Q: The target is a DUF1330 domain-containing protein from Actinomycetota: MLNLLRFAEGGRESYRRYSRAVAETFLPRHGGEVLYAGEGAAALVAEEGQEWDAVLLVRYPSREAFLGMVADPEYREVAEWRTVALTEAVLQPTRPWGRPAPAEGADRA

The starting antibody Fv, numbered sequentially along each chain, is: VH: EVQLQESGAELVRPGTSVKMSCKAAGYTFIESFIGWVKQRPGHGLEWIGDILPYGGATNYNEKFKGKATLTADTSSSTAYMQLSSLTSEDSALYYCARGRILRPKVFDYWGQGTLVTVSA VL: DIVMTQSPASLSASVGETVTITCRASENIGNLLTWYQQKQGKSPQLLVYNAAKLFEGVPSRFSGSGSGTQFSLKINSLQPEDFGSYYCQHSSVKGATFGTGTKLEIK

A model of the two together, with the target as the first chain:
């Protein structure tokens, strides 16, 4: 699952709290794993509106695993932290391109 | 195209129950929330609750706990709402609507509404 | 509970005019504000979410603005199909509250 994020005013702190809970509790519980997380820099090549404050790549074993997390009552207690943190977000499911040359442990959502 | 088809109008007596349906088409039913909204003339819109058909998790407006029961049947792509112990205050138009997966109460597509009339 | 208050309650305007509808929240809700249009005899339709994001297929003459406790929906150059009722909504994961509504009528 590719995440492209744009933060609201003060949203980085709220998102950090959310992402810690997700990484420590909910991803392990539902079989997910953060493969990459990074702060966005100025875009080198982009169309209008294609700049993002942060980029994450999170692997879930299935779409049902992601839905299981969304349905988890304890996850819903922290989900508000994500909601208030962001002005825009993209959640893009992906499927790996076959067997690329020598990628080790690289994964995609 | 996303479509939510609700069941037909109901004329019922006080103290009874009614169960209405919302059949979804044009998207993957288990991947979005279904919310329910009450509309009475002069009272605007009230959120009743929502359900995620995957797993059946529900969230209710406190005002409607004990009044409304939300269920979903994933095999038929249909969500249901049952209203119990009906009174004249329950006479209203009831909508189902699709909620966004991470903003479940932002309703992007709506059913046509089910009119419930509670009459002695 | 958060109370959402719209003003005006009703508004008369002519085709081609520009109108602004306001929505006030009883507490700071950030940008968690949604606008719906309901034409007479029809179900509501999503117009704007996250205060200013236009839903797919909604004409660009609609625009939302605001944050915190004060929000506006602006309709430029009214068309005949724009007459009806407008509702704001605050929502979070735990609940949702609709505004009191604004009826937009042909003058």

A: All structures and binding effects here are predictions rather than measurements, so they may be mistaken.

Q: Could heavy I101L weaken the interaction with the target?

A: Unlikely; predicted binding stays similar. In CDR-H3, isoleucine rests against target V70, whereas leucine meets F66 and L67 on the same helix. Exchanging one hydrophobic contact for another seems an even trade, and the starting design remains the running best.

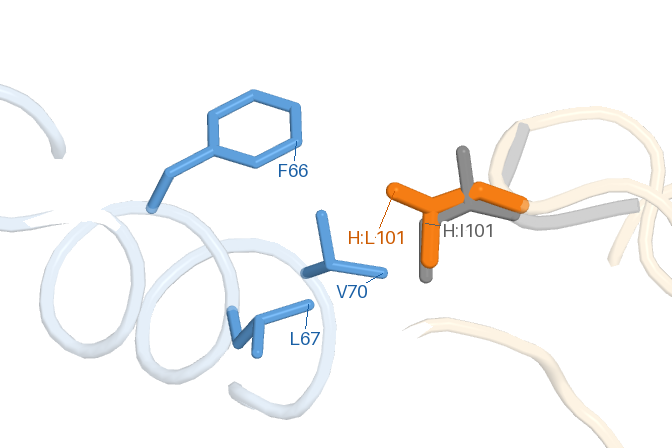
Heavy I101L, with the old side chain gray, the new one orange, and target F66, L67 and V70 blue. The close-ups each come from a single predicted structure, whose polar contacts are dashed; the text follows the consensus of the predictions, so the two can differ.

Q: Explain what light K94M does to binding.

A: It is predicted to leave binding much the same. This CDR-L3 lysine only grazes target E77, and methionine only grazes target R76. Neither seems engaged enough for the charge to matter, and lysine stays.

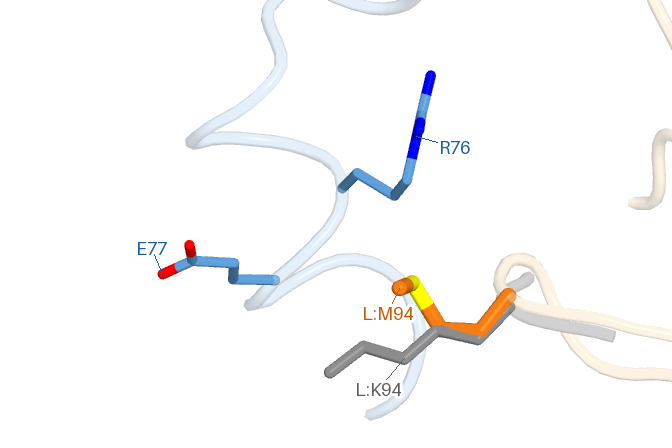
Light K94M beside target R76 and E77.

Q: I need a binder at least as good as the running best. Does heavy L102Q clear that bar?

A: No, it is predicted to fall short. The CDR-H3 leucine lies against target R82 and L91. Polar glutamine may suit that surface less well, but it cannot be placed reliably, so its contacts offer no explanation.

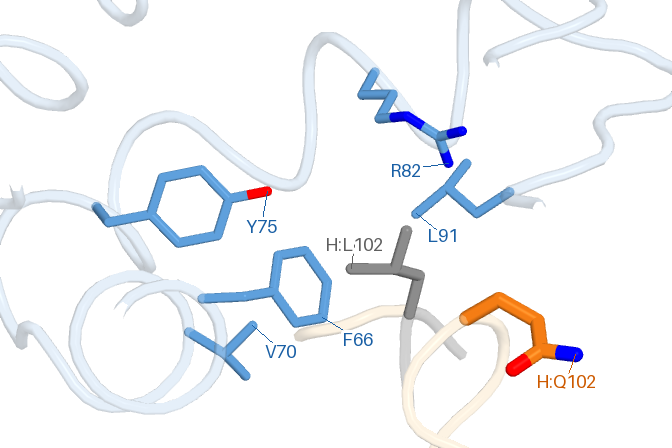
Heavy L102Q among target F66, V70, Y75, R82 and L91.

Q: Does the light V93D candidate bind less well than the running best?

A: No, it should bind better, and it becomes the running best. Like valine, this CDR-L3 aspartate touches target A79 and makes a backbone hydrogen bond to E80. It also leans on E80 and adds a hydrogen bond to target T83, which valine's side chain cannot make. Nearby, light N31 gains a hydrogen bond to the backbone of target T87, while light S92 and K94 engage target E80. These gains plausibly outweigh having two negative charges close together.

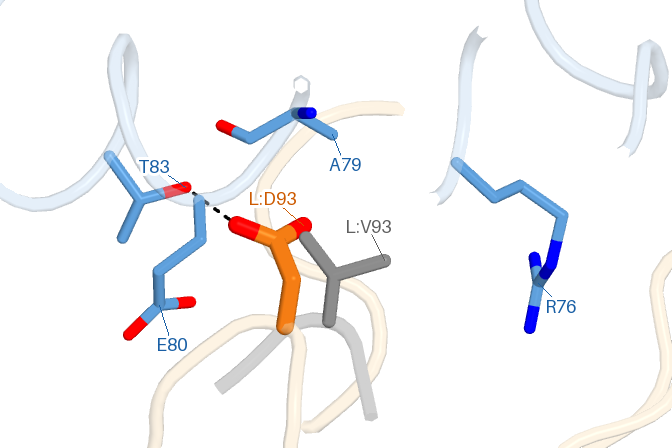
Light V93D with target R76, A79, E80 and T83.

Q: Could light N31H weaken the interaction?

A: Unlikely; it is expected to strengthen it, and it is carried forward. The CDR-L1 asparagine touches target T87 and hydrogen-bonds to its backbone. Histidine spreads across target V84, L86 and T87, bonding to the L86 backbone instead. The ring's broader coverage probably explains the gain, even though light S92, D93 and K94 give up some contact with target E80.

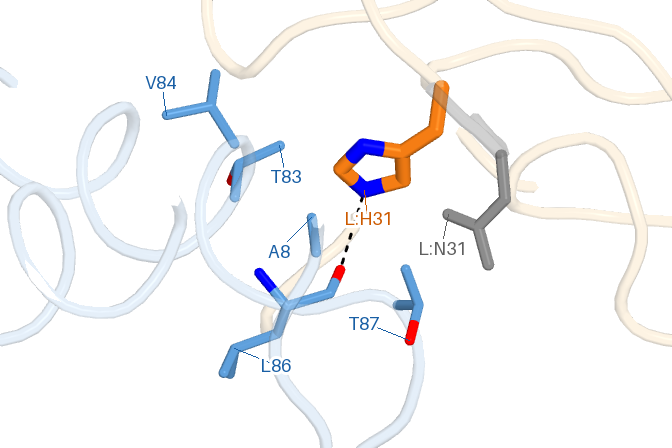
Light N31H with target A8, T83, V84, L86 and T87.

Q: What does heavy L102V do to binding?

A: It impairs predicted binding. Leucine reaches target R82 and L91, but the shorter valine merely brushes R82. Together with the glutamine result, this suggests that the position needs both reach and hydrophobicity, so leucine stays.

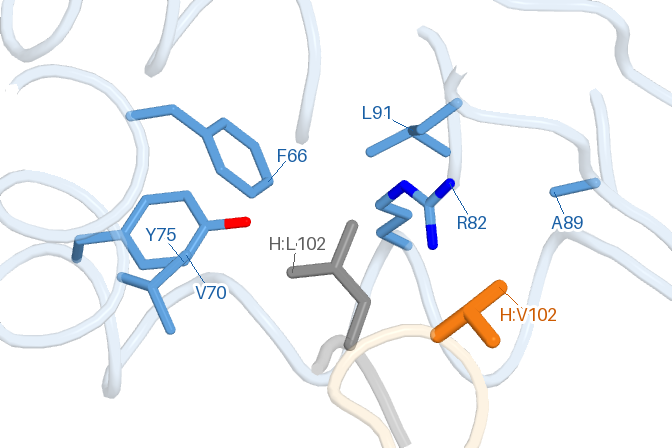
Heavy L102V among target F66, V70, Y75, R82, A89 and L91.

Q: Is heavy Y54F at least as good as the running best?

A: Yes, it is predicted to match it, though it is not adopted. Both rings in this CDR-H2 position lie against target E64 and L67. Phenylalanine adds target G68, while heavy I101 loses target V70. The tyrosine hydroxyl appears to contribute little.

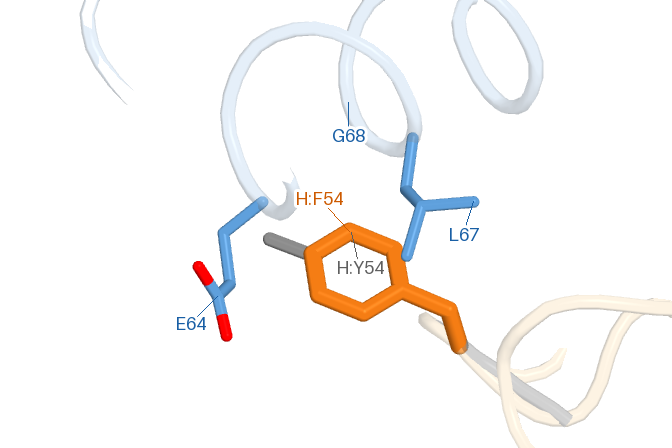
Heavy Y54F beside target E64, L67 and G68.

Q: Does light S92H bind less well than the running best?

A: No, it should bind about as well. The CDR-L3 serine hardly reaches target E80, while histidine settles against it. The added contact brings no evident benefit, and serine stays.

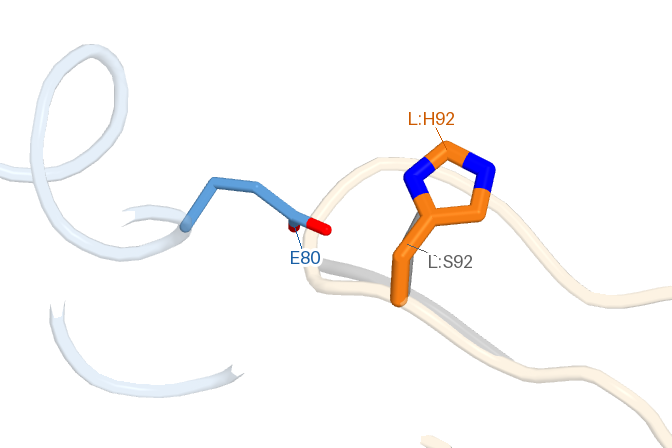
Light S92H beside target E80.

Q: Could heavy L52F loosen the hold on the target?

A: Unlikely; the modelled hold gets stronger. In CDR-H2, leucine meets only target A71, whereas phenylalanine spans L67, V70 and A71. The larger ring probably buries more of this hydrophobic helix face. It joins light V93D and N31H in the running best.

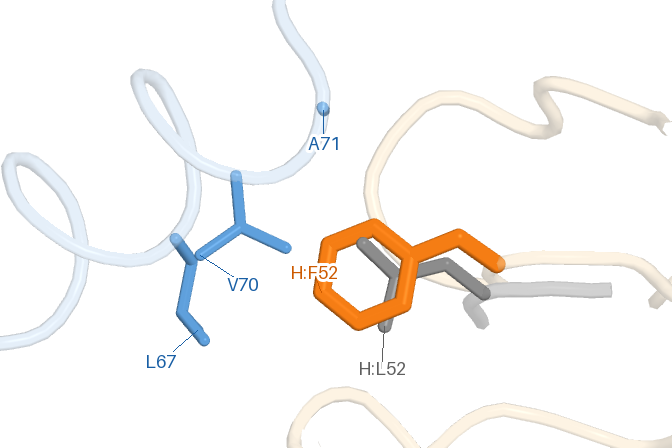
Heavy L52F with target L67, V70 and A71.

Q: With heavy F52 in place, explain what heavy Y54F does.

A: It again leaves predicted binding essentially unchanged. Either ring covers target E64, L67 and G68, which supports the idea that the hydroxyl is dispensable. Tyrosine is retained.

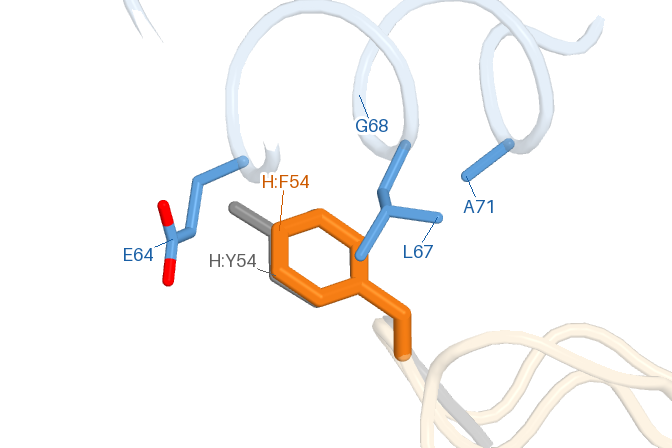
Heavy Y54F with target E64, L67, G68 and A71.

Q: I need to match the running best at least. Does light S92D manage that?

A: Yes, it comes out level in the predictions, without replacing it. Where serine skims target E80, aspartate presses against it and brings a like charge close. Contact and repulsion may cancel, but since histidine also changes little, the position may simply be tolerant.

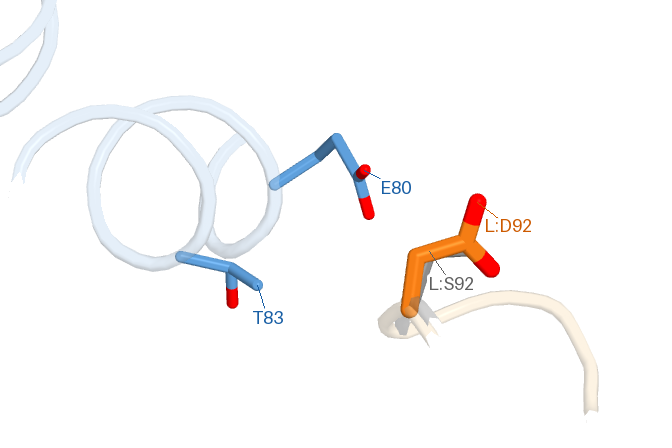
Light S92D beside target E80 and T83.

Q: Does light H31N bind less well than the running best?

A: Yes, it is expected to bind less well. Restoring asparagine gives up target V84 and L86 and moves the hydrogen bond from the L86 backbone back to that of T87. This mirrors the earlier gain, and histidine stays.

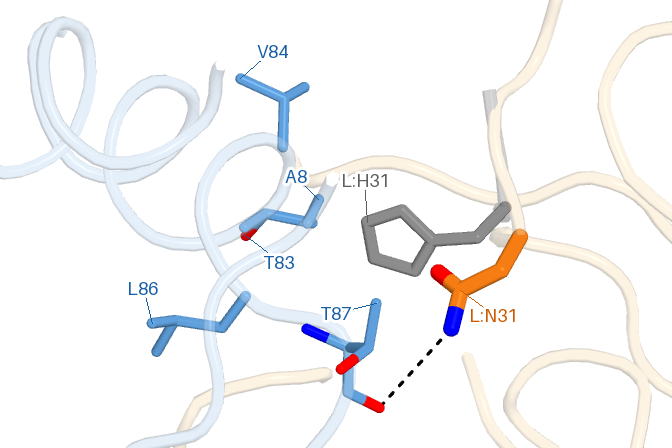
Light H31N with target A8, T83, V84, L86 and T87.

Q: Could heavy I101F weaken the interaction?

A: Yes, it is predicted to weaken it. Isoleucine now touches target F66 and V70; phenylalanine keeps F66 but trades V70 for L91. Heavy L102 picks up target V70, while heavy F52 loses target L67. Since leucine is tolerated in the earlier candidate, the ring's bulk may be disturbing its neighbours.

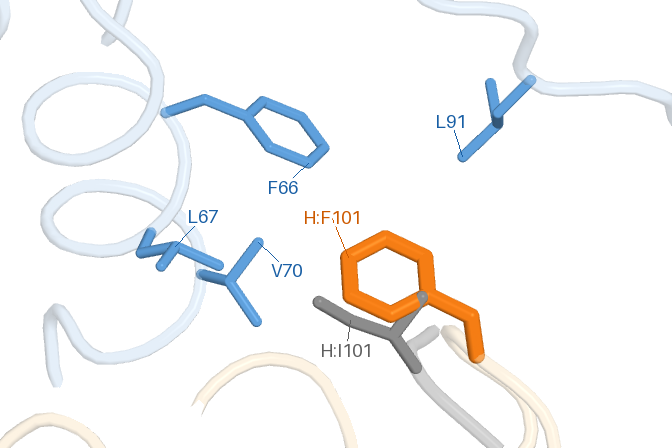
Heavy I101F among target F66, L67, V70 and L91.

Q: Explain how heavy F33L affects binding.

A: It lowers predicted binding. The CDR-H1 phenylalanine reaches target V70, while leucine finds no lasting contact. Heavy R103 also loses target T83, and light D93 loses a salt bridge it makes with target R76 in the running best. New hydrogen bonds from heavy Y54 and L102 apparently do not compensate.

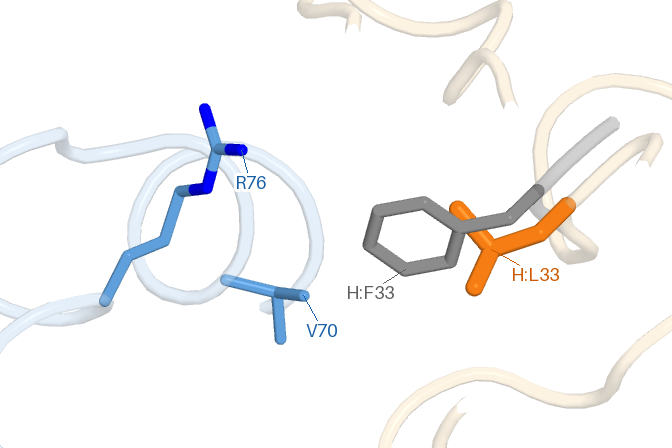
Heavy F33L with target V70 and R76.

Q: With the running best as the bar, does heavy F52H clear it?

A: No, it is predicted to fall far short. Histidine keeps target A71 but loses L67 and V70, and heavy Y54 loses target E64. Leucine also reaches only A71, so coverage seems important, and histidine's polarity may be a further cost on this hydrophobic patch.

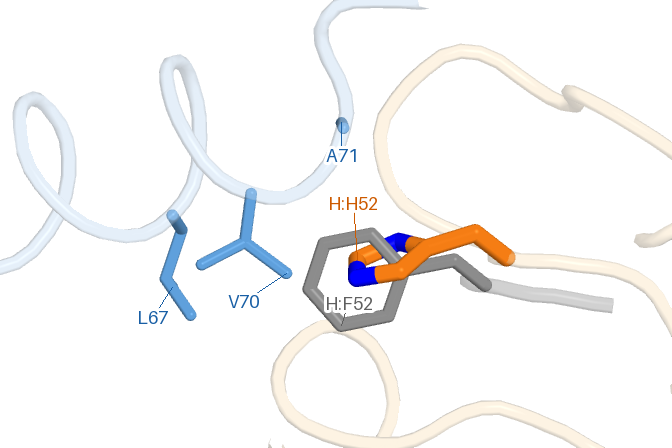
Heavy F52H with target L67, V70 and A71.

Q: Does heavy R103P bind less well than the running best?

A: Yes, far less well in the predictions. Both residues touch target T83, so that contact does not explain it. Proline restricts the backbone and may reshape CDR-H3. Consistent with that, heavy K105 comes near the similarly charged target R76, light D93 loses its salt bridge to R76, and heavy F33 loses target V70.

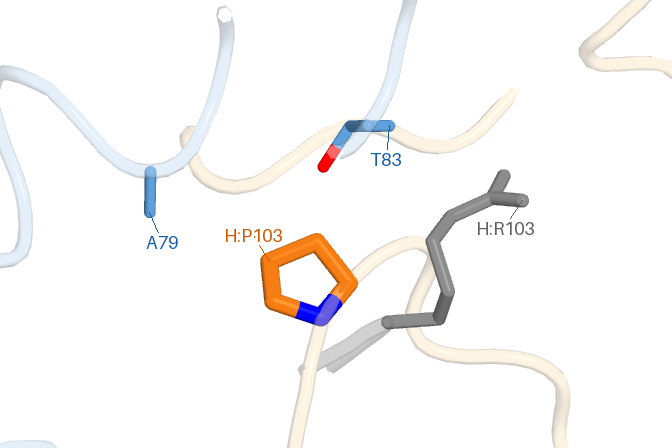
Heavy R103P beside target A79 and T83.

Q: Could light H31F weaken the interaction?

A: Unlikely; it should stay similar, and histidine is kept. Phenylalanine covers target V84, L86 and T87 as histidine does, adding A8 but lacking the hydrogen bond to L86. Either ring coverage matters more than that bond, or the new contact makes up for it.

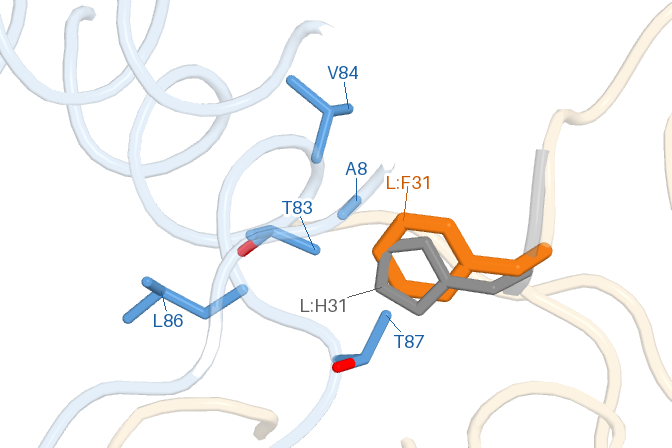
Light H31F with target A8, T83, V84, L86 and T87.

Q: Which candidate is best overall?

A: The one carrying heavy L52F + light N31H + light V93D. It is predicted to bind far better than the start, with a confidently modelled interface. Its sequence is: VH: EVQLQESGAELVRPGTSVKMSCKAAGYTFIESFIGWVKQRPGHGLEWIGDIFPYGGATNYNEKFKGKATLTADTSSSTAYMQLSSLTSEDSALYYCARGRILRPKVFDYWGQGTLVTVSA VL: DIVMTQSPASLSASVGETVTITCRASENIGHLLTWYQQKQGKSPQLLVYNAAKLFEGVPSRFSGSGSGTQFSLKINSLQPEDFGSYYCQHSSDKGATFGTGTKLEIK

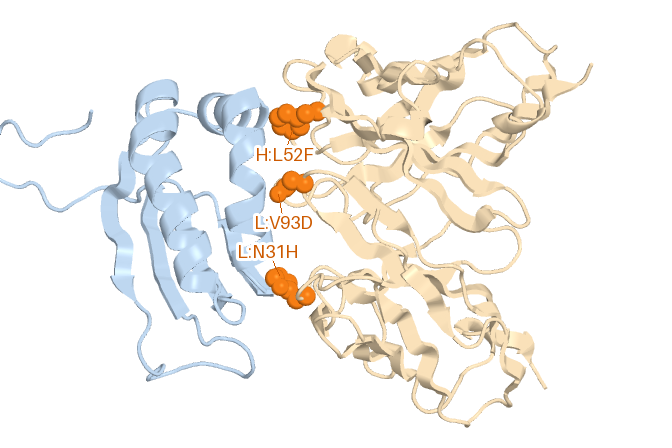
The final complex, with the target pale blue, the binder pale orange and the substituted side chains as orange spheres.

Q: What does this target want from a binder?

A: The predictions favor hydrophobic cover for the target helix bearing F66, L67, V70 and A71: phenylalanine at heavy 33 and 52, tyrosine or phenylalanine at heavy 54, and isoleucine or leucine at heavy 101. They also favor leucine at heavy 102 against target R82, a ring at light 31 across target V84, L86 and T87, and aspartate at light 93 to engage target T83 and R76. Salt bridges from heavy E31 to target R63 and light K53 to target E88 appear in both the starting and final designs, though no substitution tests them. Light 92 and 94 look tolerant.

The predictions argue against leucine or especially histidine at heavy 52, a shorter or polar side chain at heavy 102, smaller ones at heavy 33 or light 31, a bulky ring at heavy 101, and proline at heavy 103.